# Designing an antibody Fv against a snail globin

Target, a globin from Pomacea canaliculata: MVITRSWKCFYEKVCSFGVYEFLNLLTDLPEYEEAMRLIKLTSSYKFLSAMDFNAHFLSMLTIIEKCMARLEVDDLPLLEDILHKVGTDHIGRGVNPENFDLVIPPMVAGMKQMLEDKWTEKEDIAWTNFFTLMIHIMQEPAWSTSSIT

Starting antibody Fv: VH: DVQLQESGPSLVKPSQTLSLTCSVTGDSISQNVWSWIRKFPGNRLEYMGYVSFTGKTYYNPSLKSRISITRDTSKNQYYLDLNSVTTEDTATYYCANLVLYYWGQGTLVTVSA VL: DIVLTQSPATLSVTPGNSVSLSCRASQSVYNLLHWYQQKSHESPRLLIKYASTRESGIPSRFRGRGRGTRFRLSINSVETEDFGMYFCQQRRGPRYTFGGGTKLEIK

A model of the two together, with the target as the first chain:
């Protein structure tokens, strides 16, 4: 599976390369600068320091790894439970769920930069799709509508 | 090499159910998210909804009680059912992935007596 | 719903000239705005994602700009293969919407 293979490759590089080196790479990307600019416009984000973002980024990596572990064993209900809790926690802290998607471009661009020639159009489409689904699941606790058939 | 192909009837009578199939080749539908979109006469596009690899669905509220999106992972197909159609449901129907990068070629469905 | 208003509805251009297409959102979509091309008898094709990022294989003559509520797609030195419909699409939240389209046609 493209996302499972590329995630393992990425996670190994971050662990060996160091999280601070990856964050330095991220902050040089136009996608990161644009995301930070847009997040500041949301008015509810008060701690956009490099240290705050480092701690948040480590939490994001942990959540993605938990989701990958659930995918590997096809435990999709638990994957959804993890993401619903993440979404509820953010909403409880006053983060507008409509803004969850703002992190997708910098994450995709950062993985692309780190993986270099191992990142192709297939990875770009697959990861954009997966992050979009993750974000939608995180948003579900805030929505009054759901599909039942 | 991912390809999507819509199939189903080109003519449906009012009050009946419009049923379409999307056949996917070059990838497994079990690990992706799949959408239906339609284009009305006059070029207006409407996102209808999706079905995910977890089996979760999202439906456009404008279609809420009329729409059902299902899948059969053993056939690598997913489906659209739209109930109680009227002439206003006449459109070209497309299947696509969630981010709308891969599209089928589209199938025109006309609703008329 | 977030309404996307595209203008002009039709744009006539001589090949070799440059054009700019507009998309206006009824409320902020940040950079979650995407551009599609649809030629006659073809399916839509993704050109620009996240307002300004060209999709792989899209010629550099296509450029996207904007954030918030105002977006533009520029085509420098229009080629004959560029004629067709252009749609903007927003992905803020689960209810995706499209603009009404701009038809790019030969003058």
């Amino acid at each position: 599976m493209v996302i499972t293979r590329s995630w393992k490759c990425f996670y190994e590089k971050v662990c060996s390369f160091g999280v601070y080196e990856f964050l330095n790479l991220l902050t040089d990307l136009p996608e990161y600068e644009e995301a930070m600019r847009l997040i500041k416009l949301t008015s509810s984000y008060k701690f956009l320091s490099a240290m705050d973002f480092n701690a948040h980024f480590l939490s994001m990596l942990t959540i993605i790894e938990k989701c990958m572990a659930r995918l590997e064993v096809d435990d999709l209900p638990l994957l959804e439970d993890i993401l619903h809790k993440v979404g509820t926690d953010h909403i409880g802290r006053g983060v507008n769920p409509e803004n969850f998607d703002l992190v997708i471009p910098p994450m995709v661009a950062g993985m692309k930069q780190m993986l270099e020639d191992k990142w192709t159009e297939k990875e770009d489409i697959a990861w954009t799709n997966f992050f979009t689904l993750m974000i939608h699941i995180m948003q579900e606790p805030a929505w009054s509508t759901s599909s039942i058939t | 090499d991912v390809q999507l192909q819509e199939s189903g009837p080109s003519l449906v009578k009012p009050s009946q159910t419009l049923s379409l199939t999307c056949s996917v080749t070059g990838d497994s539908i079990s690990q992706n998210v799949w959408s239906w979109i339609r284009k009305f006469p006059g070029n207006r596009l409407e996102y209808m909804g999706y079905v995910s690899f977890t089996g979760k669905t999202y439906y456009n509220p404008s279609l809420k009680s009329r729409i059902s999106i299902t899948r059969d992972t053993s056939k690598n197909q997913y489906y659209l059912d739209l109930n109680s159609v009227t002439t206003e449901d006449t459109a070209t129907y497309y299947c696509a992935n969630l981010v709308l990068y891969y599209w089928g070629q589209g199938t025109l469905v006309t609703v008329s007596a | 719903d977030i309404v996307l208003t595209q203008s002009p509805a039709t744009l006539s251009v001589t090949p070799g000239n440059s054009v700019s297409l507009s998309c206006r959102a009824s409320q902020s979509v940040y950079n979650l705005l995407h551009w599609y091309q649809q030629k006659s008898h073809e399916s839509p094709r993704l050109l620009i994602k996240y307002a300004s990022t060209r999709e792989s294989g899209i010629p550099s003559r296509f450029r996207g700009r904007g954030r918030g509520t105002r977006f533009r797609l520029s085509i420098n030195s229009v080629e004959t293969e560029d004629f067709g419909m252009y749609f903007c699409q927003q992905r803020r939240g689960p209810r995706y919407t499209f603009g009404g389209g701009t038809k790019l046609e030969i003058k």

The site is mostly helical. It combines acidic residues, including E80, E98, D101, D124 and E140, with nonpolar ones such as L38, L76, L102, I125, L133 and W143. All structures and binding outcomes here come from computation, not experiment.

H: and L: mark the antibody's heavy and light chains, each numbered sequentially, and residues without a prefix belong to the target. Every trial is built on, and compared with, the best design so far.

## CDR-L3 and CDR-H2

Trial 1. What does L:P94->G do in CDR-L3?

Result: Predicted affinity is much lower. The proline rests against W143, whereas the glycine variant cannot be placed reliably on the target. Losing the side chain probably removes that packing and may loosen the loop.

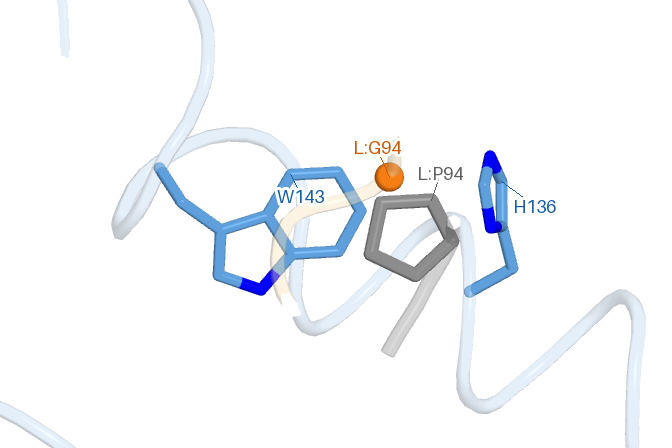
L:P94->G near H136 and W143, with the old side chain in gray, the new one in orange and target residues in blue. Dashes in these pictures mark polar contacts in a single prediction; some don't hold up in repeat predictions, and the text doesn't count them.

Trial 2. How does H:K56->L fare in CDR-H2?

Result: It is strongly disfavored by the calculation. The lysine lies against E80, and with leucine no dependable binding geometry emerges. A positive side chain plausibly suits this acidic neighbor better than a hydrocarbon does.

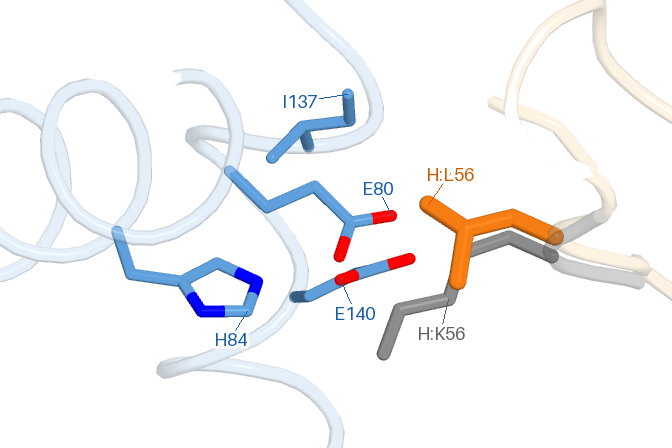
H:K56->L beside E80, H84, I137 and E140.

## CDR-L1, alone and with heavy-chain mutations

Trial 3. What follows from L:Y30->G in CDR-L1?

Result: Predicted affinity is lower. The tyrosine packs against L38, T42, N99 and L102 and hydrogen-bonds to N99. Glycine only grazes L38, so the likely cost is an unfilled patch.

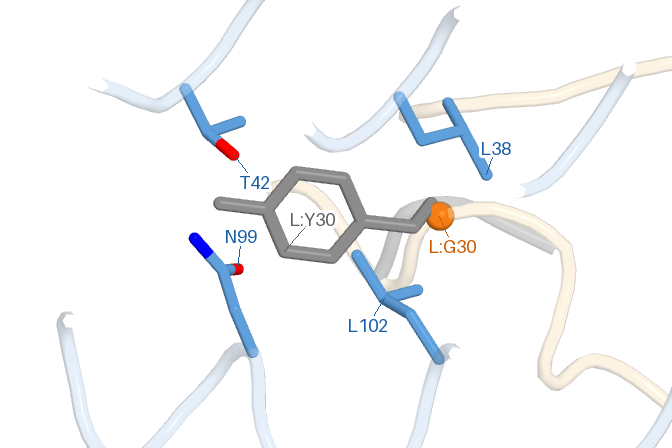
L:Y30->G with L38, T42, N99 and L102.

Trial 4. What about H:V99->L + L:Y30->R?

Result: The pair is predicted to destabilize the complex greatly. H:V99, in CDR-H3, sits against T128 and N129, and its backbone hydrogen-bonds to N129. Leucine might crowd that spot, and arginine might replace the tyrosine ring poorly. The variant's placement is uncertain, and neither mutation can be singled out.

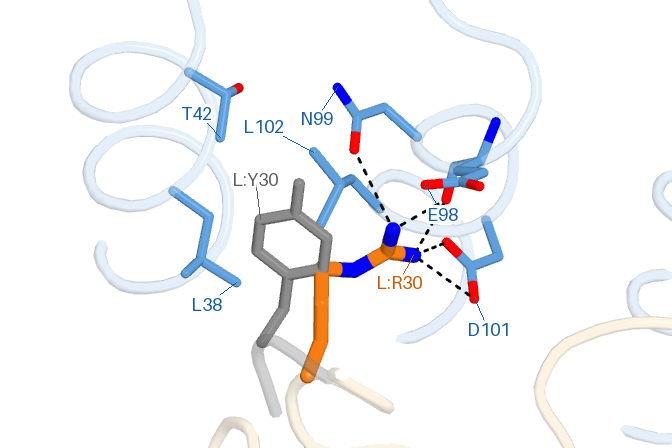
L:Y30->R among L38, T42, E98, N99, D101 and L102.

Trial 5. How does H:Y59->E + L:Y30->E compare?

Result: Predicted affinity falls far, and the model settles on no clear arrangement. H:Y59, in CDR-H2, only brushes S147, while L:Y30 covers a partly nonpolar patch. Adding two negative charges against an acidic site may be unfavorable, but their effects cannot be separated.

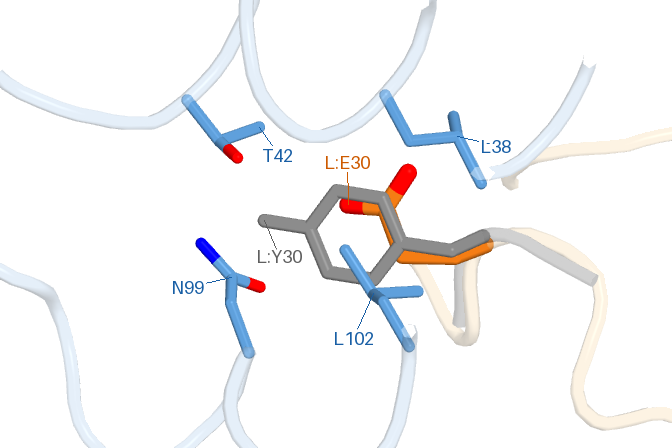
L:Y30->E with L38, T42, N99 and L102.

## The CDR3 loops and their surroundings

Trial 6. What happens with L:P94->R?

Result: The calculation favors it, and it is carried forward. Arginine packs against W143, as proline does, so the contacts alone do not explain the gain. A positive guanidinium group can pair well with a tryptophan ring, which is one possibility.

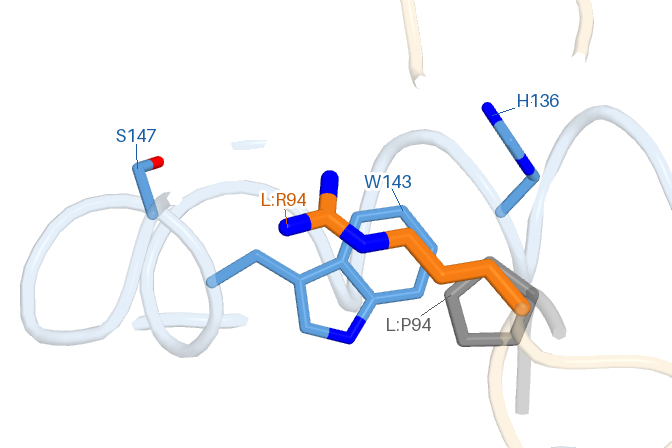
L:P94->R near H136, W143 and S147.

Trial 7. What is the effect of H:L98->P + L:K49->L?

Result: Predicted affinity is much lower, with no trustworthy model of the complex. Before the change, H:L98 in CDR-H3 packs against T132 and L133, and the framework residue L:K49 makes a salt bridge to D124 and a hydrogen bond to T128. Proline could distort the loop, and leucine can form neither polar link. Either or both may be responsible.

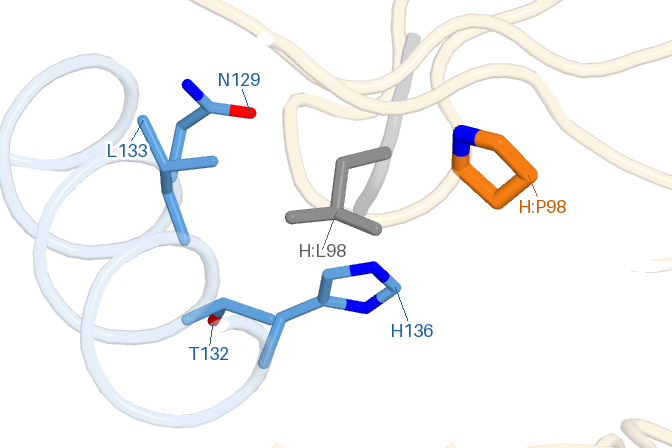
H:L98->P overlaid on the earlier design, with N129, T132, L133 and H136.

Trial 8. Where does H:Q31->S + L:R92->S lead?

Result: Predicted affinity is about the same, and the pair is not kept. In CDR-H1, glutamine's hydrogen bond to D74 gives way to a faint touch of serine on L133. In CDR-L3, a salt bridge to E98 becomes a hydrogen bond. Meanwhile L:R91 gains a salt bridge to D101 and L:L32 meets L102, perhaps offsetting the losses.

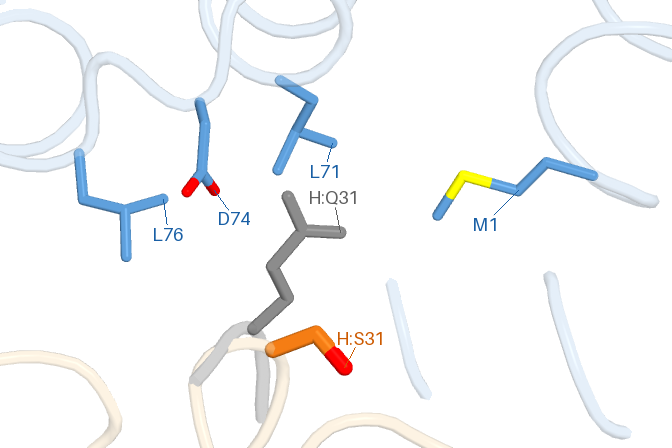
H:Q31->S near M1, L71, D74 and L76.

## CDR-H2 and the surface around E80

Trial 9. What does H:T54->R bring?

Result: It is predicted to stabilize the complex and joins the best design so far. Threonine touches and hydrogen-bonds to E80. Arginine forms a salt bridge there and packs against L76 and P77, so both its charge and its length appear useful. Nearby, H:Q31 gains packing and a hydrogen bond to the backbone of L71, and H:V33 reaches H136.

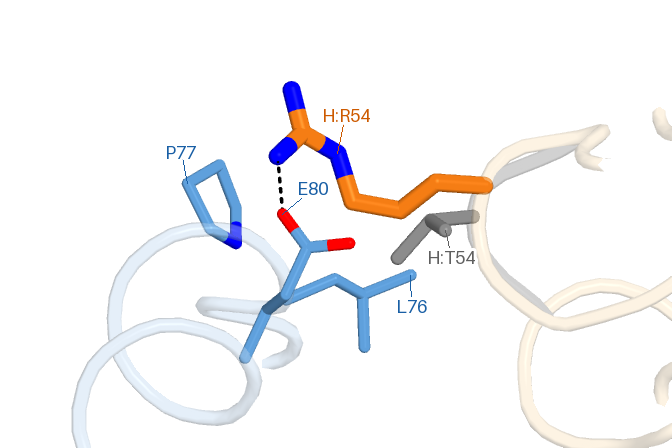
H:T54->R with L76, P77 and E80.

Trial 10. How does H:S52->R + L:R92->L turn out?

Result: Predicted affinity is higher, and both mutations are carried forward. H:S52 hydrogen-bonds to H136, whereas arginine forms salt bridges to both E80 and E140. L:L92 still touches E98 but gives up the salt bridge. Elsewhere, H:D1 pairs with K122, H:K56 loses its bridge to E140, and H:V33 and H:Y50 leave H136. The new arginine's bridges are a plausible source of the gain, though neither mutation is tested alone.

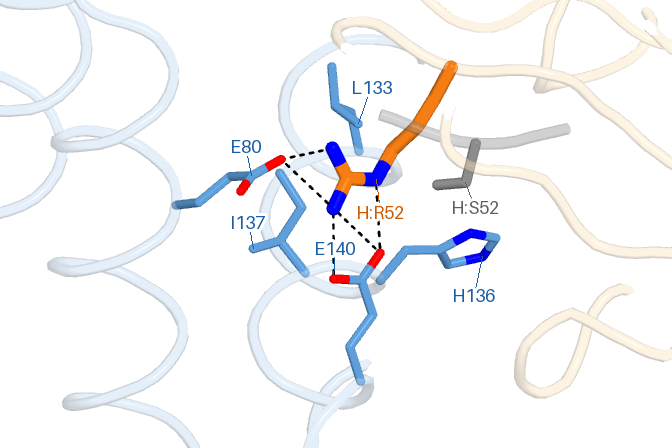
H:S52->R among E80, L133, H136, I137 and E140.

Trial 11. What does H:F53->I change?

Result: The calculation is essentially indifferent, and phenylalanine stays. Its ring contacts L76, L79, E80, L133 and I137. Isoleucine misses L79 and I137 but retains the others, while H:R52 picks up L133. A smaller hydrophobic side chain seems sufficient here.

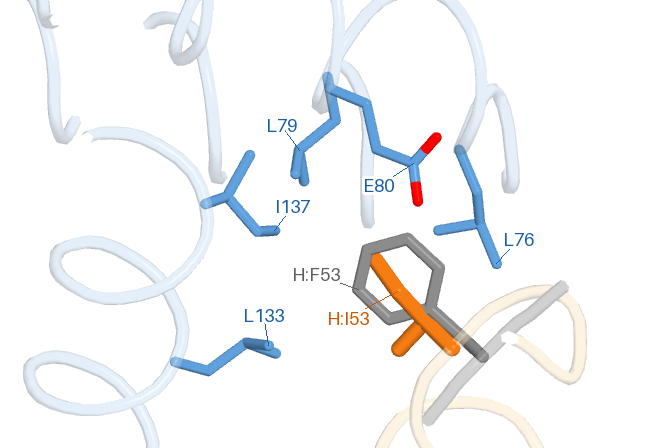
H:F53->I with L76, L79, E80, L133 and I137.

## CDR-H3 and CDR-L1

Trial 12. How does H:Y101->G fare in CDR-H3?

Result: It is predicted to destabilize the complex severely. Tyrosine lies across I125 and T128, and without it the antibody's position is unresolved. The ring probably supplies important packing and may also support the loop.

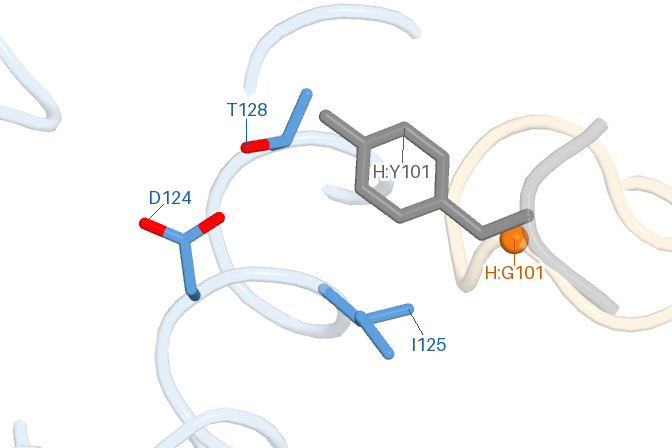
H:Y101->G overlaid on the earlier design, with D124, I125 and T128.

Trial 13. What comes of H:R54->E + L:Y30->N?

Result: The pair is heavily disfavored by the calculation. Glutamate keeps contact with L76 but puts a negative charge near E80, where arginine makes a salt bridge. Asparagine retains L38, L102 and the hydrogen bond to N99, but loses T42 and E98. H:Q31 also lets go of L71 and D74. Charge repulsion and reduced packing may both contribute.

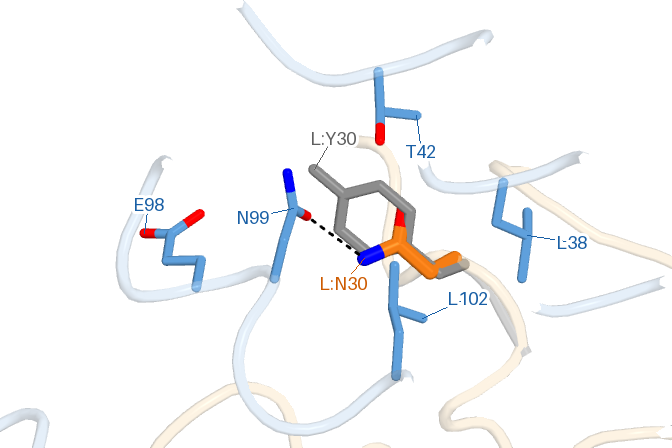
L:Y30->N with L38, T42, E98, N99 and L102.

Trial 14. What does H:V99->T + L:Y30->G do?

Result: Predicted affinity drops sharply, and the modelled complex is unreliable. Valine packs against T128, N129 and T132, and threonine is similar in shape but more polar. Glycine removes the tyrosine ring, a change already disfavored in trial 3, but threonine's share remains unknown.

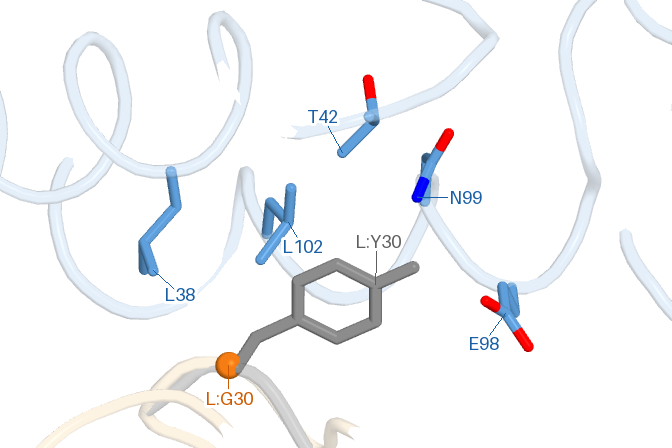
L:Y30->G overlaid on the earlier design, with L38, T42, E98, N99 and L102.

Trial 15. And what about L:Y30->W?

Result: Predicted affinity is roughly unchanged, so tyrosine stays. Tryptophan gives up the hydrogen bonds to E98 and N99, keeps L38, T42 and L102, and adds L41. This suggests that broad aromatic packing can stand in for those polar links.

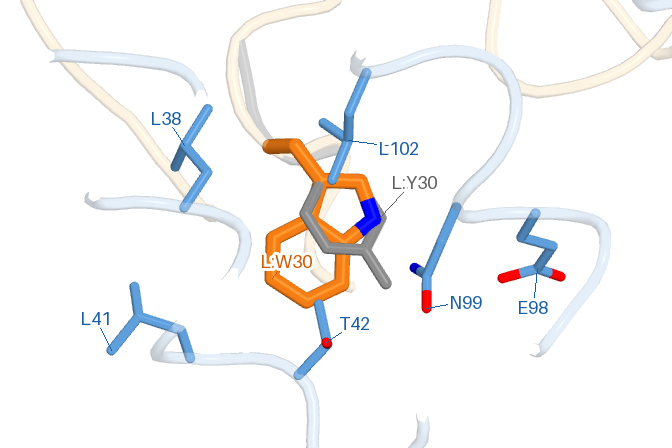
L:Y30->W among L38, L41, T42, E98, N99 and L102.

## The whole interface

The best design overall comes from trial 10 and carries H:S52->R + H:T54->R + L:R92->L + L:P94->R. Its predicted affinity is far higher than that of the starting design, and its interface is modelled with confidence.

Final design: VH: DVQLQESGPSLVKPSQTLSLTCSVTGDSISQNVWSWIRKFPGNRLEYMGYVRFRGKTYYNPSLKSRISITRDTSKNQYYLDLNSVTTEDTATYYCANLVLYYWGQGTLVTVSA VL: DIVLTQSPATLSVTPGNSVSLSCRASQSVYNLLHWYQQKSHESPRLLIKYASTRESGIPSRFRGRGRGTRFRLSINSVETEDFGMYFCQQRLGRRYTFGGGTKLEIK

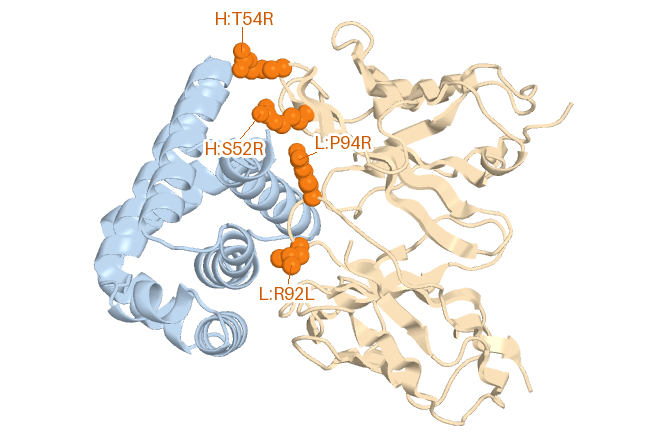
The final complex, with the target in pale blue, the binder in pale orange and side chains that differ from the start as orange spheres.

## What this target wants from a binder

The predictions favor long, positive side chains around E80 and E140, supplied by H:R52, H:R54 and H:K56. Between them, position H:53 accepts either phenylalanine or isoleucine against L76 and L133.

They also favor a large aromatic at L:30 over L38 and L102, tyrosine at H:101 over I125 and T128, and arginine at L:94 against W143. H:L98, H:V99 and the salt bridge from L:K49 to D124 look worth preserving, although they are changed only in pairs of mutations. The salt bridge from L:92 to E98 appears dispensable.

The calculations argue against glycine at L:30, L:94 or H:101 and against leucine at H:56. With less certainty, since the evidence comes from paired mutations, they also discourage adding negative charge opposite this acidic surface.